Reading a nanobody interface, edit by edit

The target is an IrrE N-terminal-like domain-containing protein from Bacteria candidate phyla, possibly one domain of it: MPSTNSLLDKLSSQFPELHFVEGNRFHWQPTKKTIQYDLSDTSFDAHLLHEASHAVLKHTSYQRDIDLIKMERDAWEYAKVTLGPQFDVIIPAAIIHNDMDTYRDWLHERSTCPTCKATGLQIQKKLYQCISCRQTWRVNDARICALRRYKIT

The starting binder is a nanobody of 124 residues: QVQLQESGGGLVQAGGSLRLSCAASGRTSNIVLMGWFRQAPGKEREFVAAIRLDIGMRYDADSVKGRFAISRDNAKNTVYLQMNSLKPEDTAVYYCAAILLILVGTTDGFTAYWGQGTQVTVSS

The two are predicted to dock like this:
């Protein structure tokens, strides 16, 4: 049997309230208490523990884009420090750093003023304002698709 | 409620380095971002660099990218701007800014506190 099935079996036994469903990405769905997993992922064990950490930490929604980054950091820390040792999985720091870099890049792009290139702060869900020129702009939910920014005068 | 004290400016030859410091005092717990702006005579104030205090993410203007580096101390009350490979066009008054996020109902805003400025002069 593949080793990835062994971790999945252990997690299912430890967390019987969670549902594990095969798909094409790793994803935590809090309303359905479901973890989607991708059997083709070369870092399967690390990503599975990351999603399980979201479940244990009871992550649901977030108000600001910065809160998503904090939730992702906390999930990686819990996976590395708590679930990893519990299930005999060592999570390489490079996997965590690379994943967190994608969220930092995402936030950096969303928060860069399209007019003057200074930084902005989120003032509403999907709405930013530049700290320098006060230009406002909306952003789409670009974590899965290309970023789009729409200036608002 | 927040006071900012800049230091570290001065006269330096092109290619040289300076390190600016900005110490925040007062009610600093609500500061979400600190940064540096500069203004040369006859020009508009321009953004130089900023750091988010909650996650340490840094922003640099294109004109200083690779030459300037913003950082902070462990207590998050002091930020630094390391300025390397200085050019005469970097000559300006450098202002520290602290940005506080204000949450009001369903709309957030922010307000800025500014330092007095410190002169940086780069001679050829």

The site combines a helical surface, including target I66, K70, R104, L107 and H108, with strands and loops around target T119, L121, Q129, I131 and R134. At the start, the binder's CDR2 lies mainly on the helices, while CDR3 and framework F37 and F47 meet the strands and loops. Numbering is sequential along each chain, not an antibody scheme.

All structures and binding outcomes here are computed, not measured. Each variant edits the reference, the best design so far.

Are M57->Q in CDR2 and L101->N in CDR3 likely to hurt the interaction? Result: Yes, predicted binding weakens, and the reference stays. M57 rests against target R104, L107 and H108, whereas glutamine keeps only L107. Position 101 loses its faint contact with target R64 and Q122. Both edits trade a hydrophobic side chain for an amide, which plausibly costs packing.

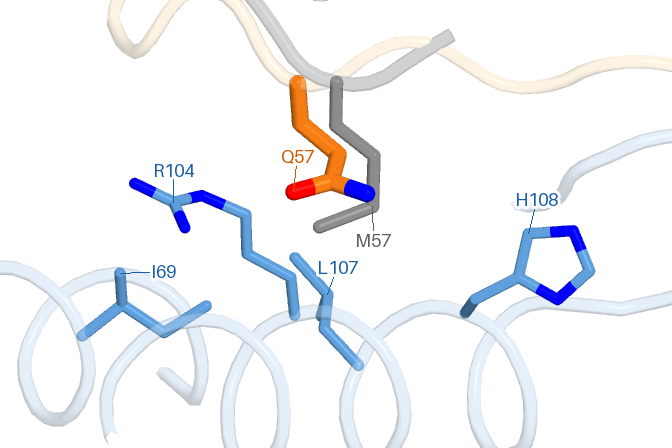
M57->Q beside target I69, R104, L107 and H108, with the old side chain gray, the new one orange and target residues blue. In every panel, a dashed line is a polar contact in that particular model; a bond that most other predictions lack is treated as absent in the text.

Should Y59->I in CDR2 and F110->I in CDR3 go into affinity maturation? Result: Yes, predicted binding improves, and this becomes the reference. I59 keeps target T119 but gives up tyrosine's contact with H108 and hydrogen bond to S111. I110 meets target I123 and Q129, where phenylalanine met L121, Q129, I131 and R134. Binder I99 gains target I131, while binder M57 loses target H108. These contacts, mostly losses, do not explain the gain.

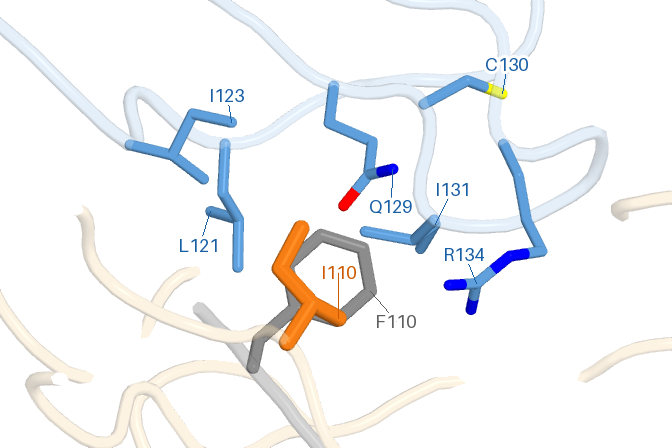
F110->I among target L121, I123, Q129, I131 and R134.

Is L33->F in CDR1, with D54->P, harmful or helpful? Result: Very harmful in the prediction, which finds no reliable binding arrangement. In the reference, L33 touches target I131 and D54 touches target I66. A ring may crowd the first spot, or proline may distort CDR2.

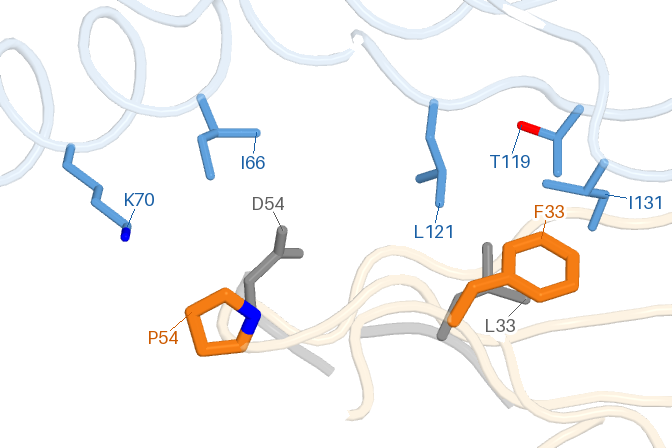
L33->F and D54->P laid onto the reference pose, near target I66, K70 and I131.

Do L33->Y and R52->L do anything to binding? Result: Yes, they are predicted to weaken it greatly, leaving the binder's placement uncertain. CDR2's R52 only grazes target I66, L107 and L121, so it has little visible contact to lose. Suspicion falls on disturbing L33 against target I131, though neither edit is tested alone.

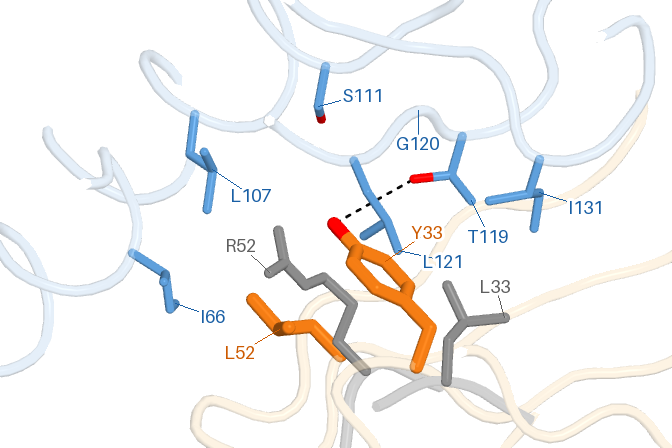
L33->Y and R52->L near target I66, L107, L121 and I131.

How would binding shift with L33->S and L101->V? Result: It is expected to fall sharply, with no convincing complex. The two leucines cover target I131 and L121 respectively. Shorter side chains may leave that hydrophobic surface poorly covered.

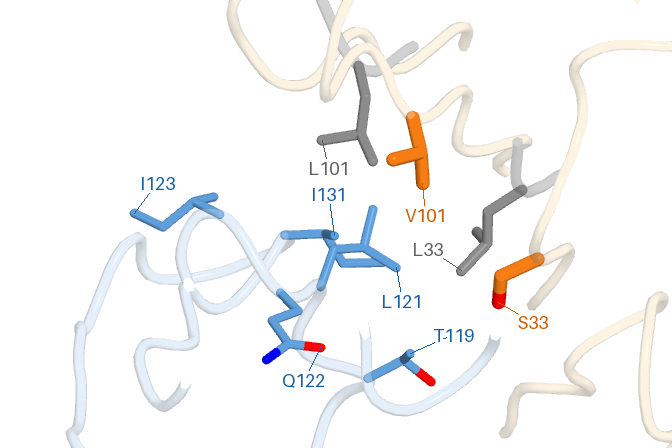
L101->V and L33->S near target T119, L121, I123 and I131.

Should D54->S and I110->N be carried forward? Result: No, predicted binding is much poorer, and the binder finds no settled position. D54 lies against target I66, and I110 against target I123 and Q129. Serine removes a charge near a basic patch and asparagine brings polarity to a packing position, so either could be responsible.

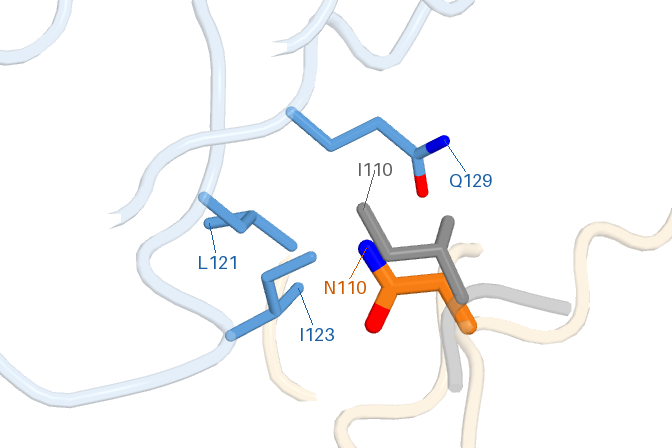
I110->N laid onto the reference pose, near target L121, I123 and Q129.

Are D54->E and R58->G, both in CDR2, likely to hurt? Result: No, they are predicted to help, and this becomes the reference. Where aspartate only leans on target I66, glutamate forms salt bridges with target R64 and K70, presumably thanks to its extra methylene. Position 58 has no stable contact before or after, but glycine could let the loop adjust. Binder R52 gains hydrogen bonds to target S111 and T119, and binder V32 reaches target L121, while binder I110 leaves target I123.

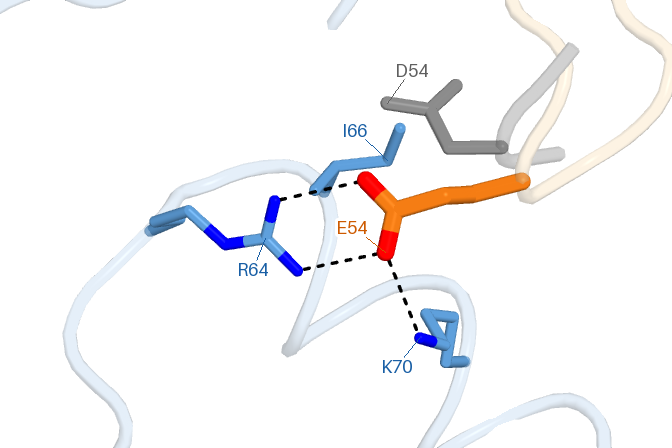
D54->E beside target R64, I66 and K70.

Is L53->V in CDR2, with A112->D in CDR3, harmful or helpful? Result: Very harmful as modelled, with no dependable placement. Neither original residue steadily touches the target, so contacts offer no explanation. The edits may disturb the loops themselves.

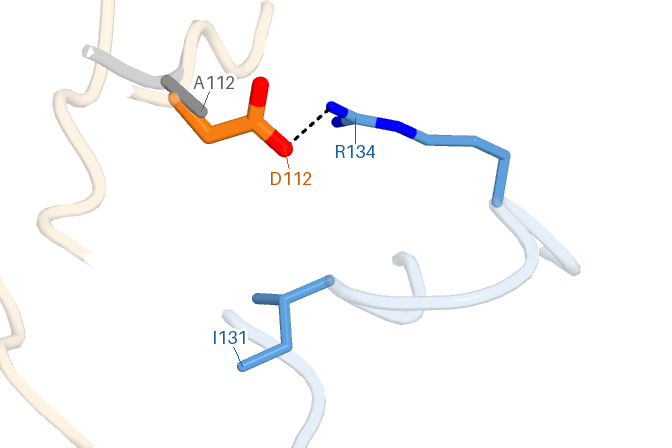
A112->D with target I131 and R134.

Do L33->I and I110->P change binding at all? Result: Yes, predicted binding weakens. I33 keeps leucine's contacts with target L121 and I131. P110 retains target L121 and a backbone hydrogen bond to R134, but loses packing on Q129 and I131 and the backbone bond to Q129. Binder I99 also loses target L121. Proline, with its rigid ring and no backbone NH, is the likelier cause.

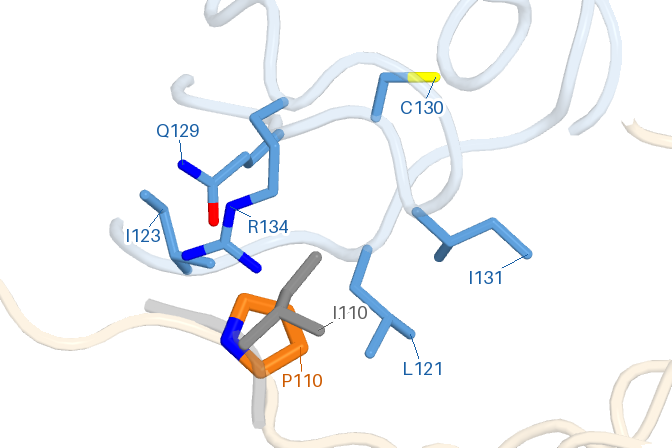
I110->P among target L121, Q129, I131 and R134.

How would binding shift with L33->Y and I110->V? Result: It is predicted to drop steeply, and no credible complex emerges. In the reference, both residues lie on target L121 and I131, with I110 also reaching Q129. Tyrosine may be too bulky for this shared patch, or valine too short.

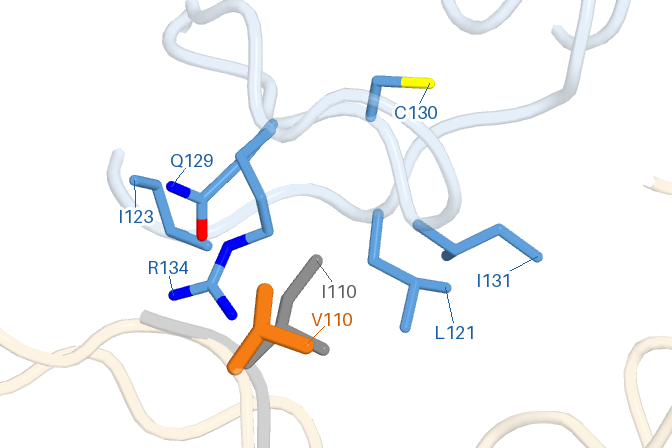
I110->V laid onto the reference pose, near target L121, Q129, I131 and R134.

Should I59->Y, with G109->Y in CDR3, go into affinity maturation? Result: No, predicted binding is far weaker, and the binder docks differently. G109 only brushes target I123 and Q129, whereas Y109 lies on target L107 and H108, hydrogen bonding to the latter. Position 59 leaves target T119 and just skims R134. Since the starting design accommodates Y59, the new bulk at 109 is the stronger suspect.

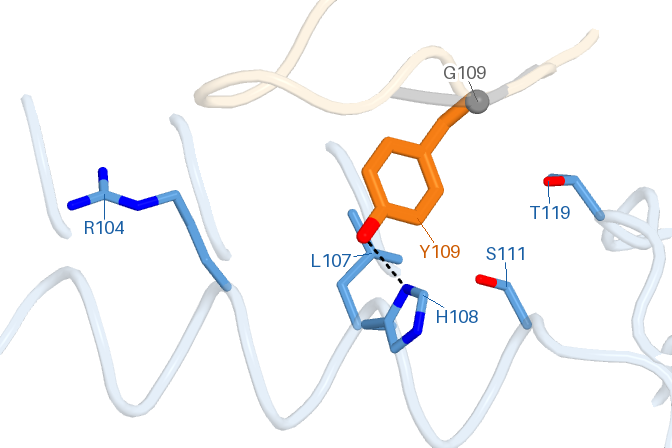
G109->Y near target L107 and H108, with the old binder laid onto the new pose.

Is R52->F, with I59->F, harmful or helpful? Result: Helpful in the prediction, and this becomes the reference. F52 gives up arginine's hydrogen bonds to target S111, T119 and the G120 backbone, but contacts I66, L107, S111, T119 and L121. F59 moves from target T119 to R104, L107 and H108. The rings plausibly cover the nonpolar parts of this surface better, though their shares cannot be separated. Nearby, binder A50 gains target T119, binder M57 trades target H108 for I69, and the backbone of binder G58 bonds to target R104.

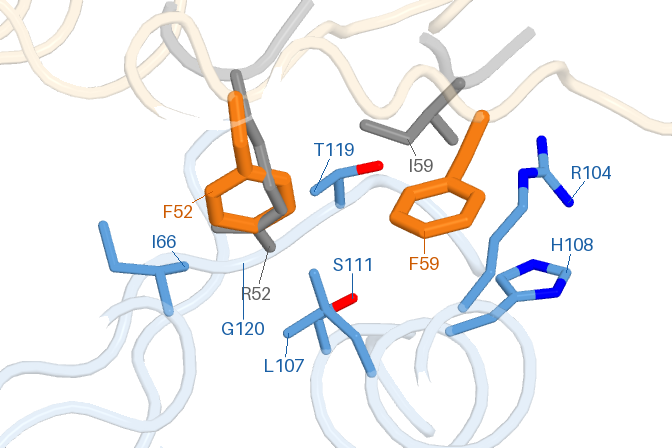
R52->F and I59->F among target I66, R104, L107, H108, S111 and T119.

Are I55->Y in CDR2 and D108->F in CDR3 likely to hurt? Result: Yes, the predicted loss is large. Y55 keeps target I66 and K70 but exchanges I69 for R73. F108 finds target R64 and I123, giving up aspartate's salt bridge to R134 and backbone bond to Q129. Binder E54 also loses its bridge to target R64. The new packing apparently cannot repay two lost charge pairs.

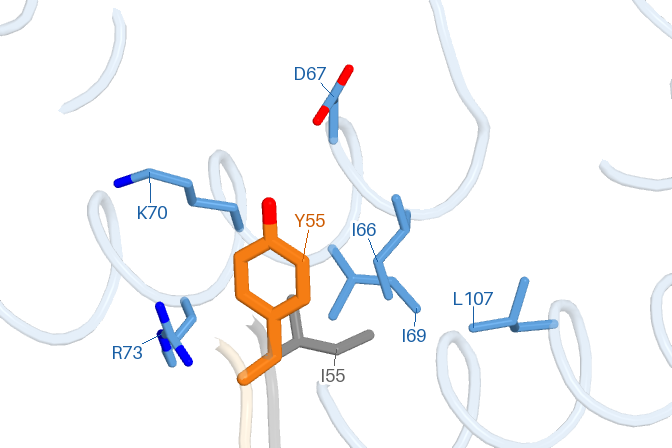
I55->Y beside target I66, I69, K70 and R73.

Do F59->Y and L101->I do anything to binding? Result: Not really, the prediction is about level, and the reference stays. Y59 keeps target R104, L107 and H108 and adds a hydrogen bond to the R104 backbone. I101 keeps target L121 but loses I123. Both changes may be minor, or they may cancel.

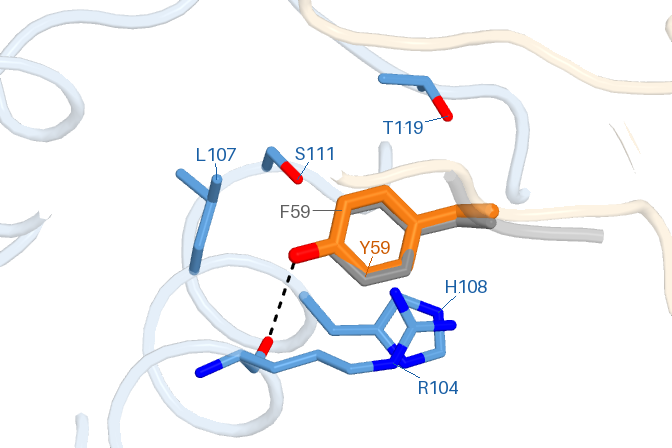
F59->Y beside target R104, L107 and H108.

How would binding shift with L33->H and M57->A? Result: It is expected to weaken greatly. H33 retains target T119 but loses I131, and alanine loses methionine's contacts with target I69 and R104. Binder L101 also leaves target I123. Packing thins on both sides of the site, which probably explains the drop.

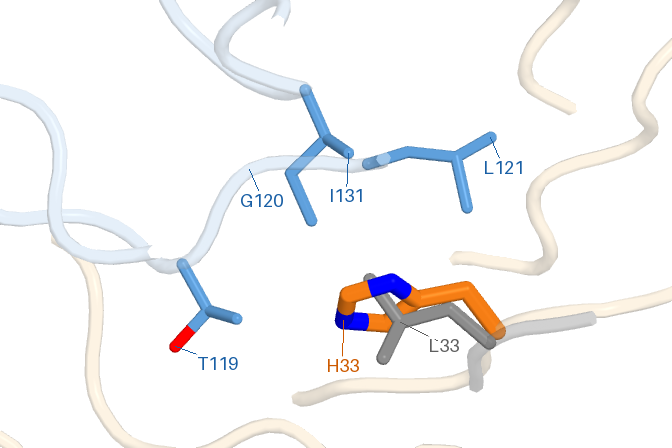
L33->H near target T119, L121 and I131.

Should V32->A in CDR1 and F59->Y be carried forward? Result: They are optional, since predicted binding hardly changes, and the reference stays. Alanine still touches target L121, as valine does. Y59 bonds to the target R104 backbone and keeps H108, but loses packing on R104 and L107, while binder G58 loses its bond to target R104. The hydroxyl again brings no evident net gain.

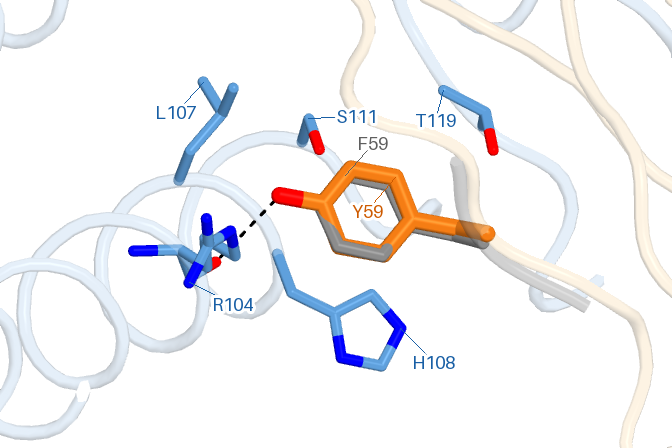
F59->Y near target R104, L107, H108 and T119.

The best design overall carries R52->F, D54->E, R58->G, Y59->F and F110->I. Its modelled interface is confident, and it is predicted to bind far better than the start: QVQLQESGGGLVQAGGSLRLSCAASGRTSNIVLMGWFRQAPGKEREFVAAIFLEIGMGFDADSVKGRFAISRDNAKNTVYLQMNSLKPEDTAVYYCAAILLILVGTTDGITAYWGQGTQVTVSS

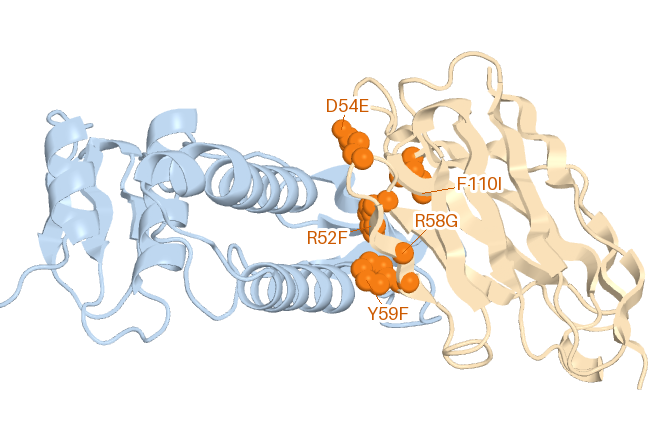
The final complex, with the target pale blue, the binder pale orange and side chains that differ from the start as orange spheres.

What, then, does this target want? On the helical side, the predictions favor aromatic rings at binder 52 and 59 around target L107, with phenylalanine or tyrosine at 59, and hydrophobic I55 and M57 against target I69. They favor acids facing the basic residues: binder E54 for target R64 and K70, and binder D108 for target R134. Over target L121 and I131, they favor aliphatic side chains, with leucine at binder 33, leucine or isoleucine at 101 and isoleucine at 110, flanked by framework F37 and F47.

The predictions argue against replacing L33, shortening or adding polarity to M57, L101 or I110, putting proline at 54 or 110, and putting rings at 55, 108 or 109. Even L53 and A112, without steady target contact, may be best left alone. Every variant changes two residues, so these preferences for single positions remain inferences.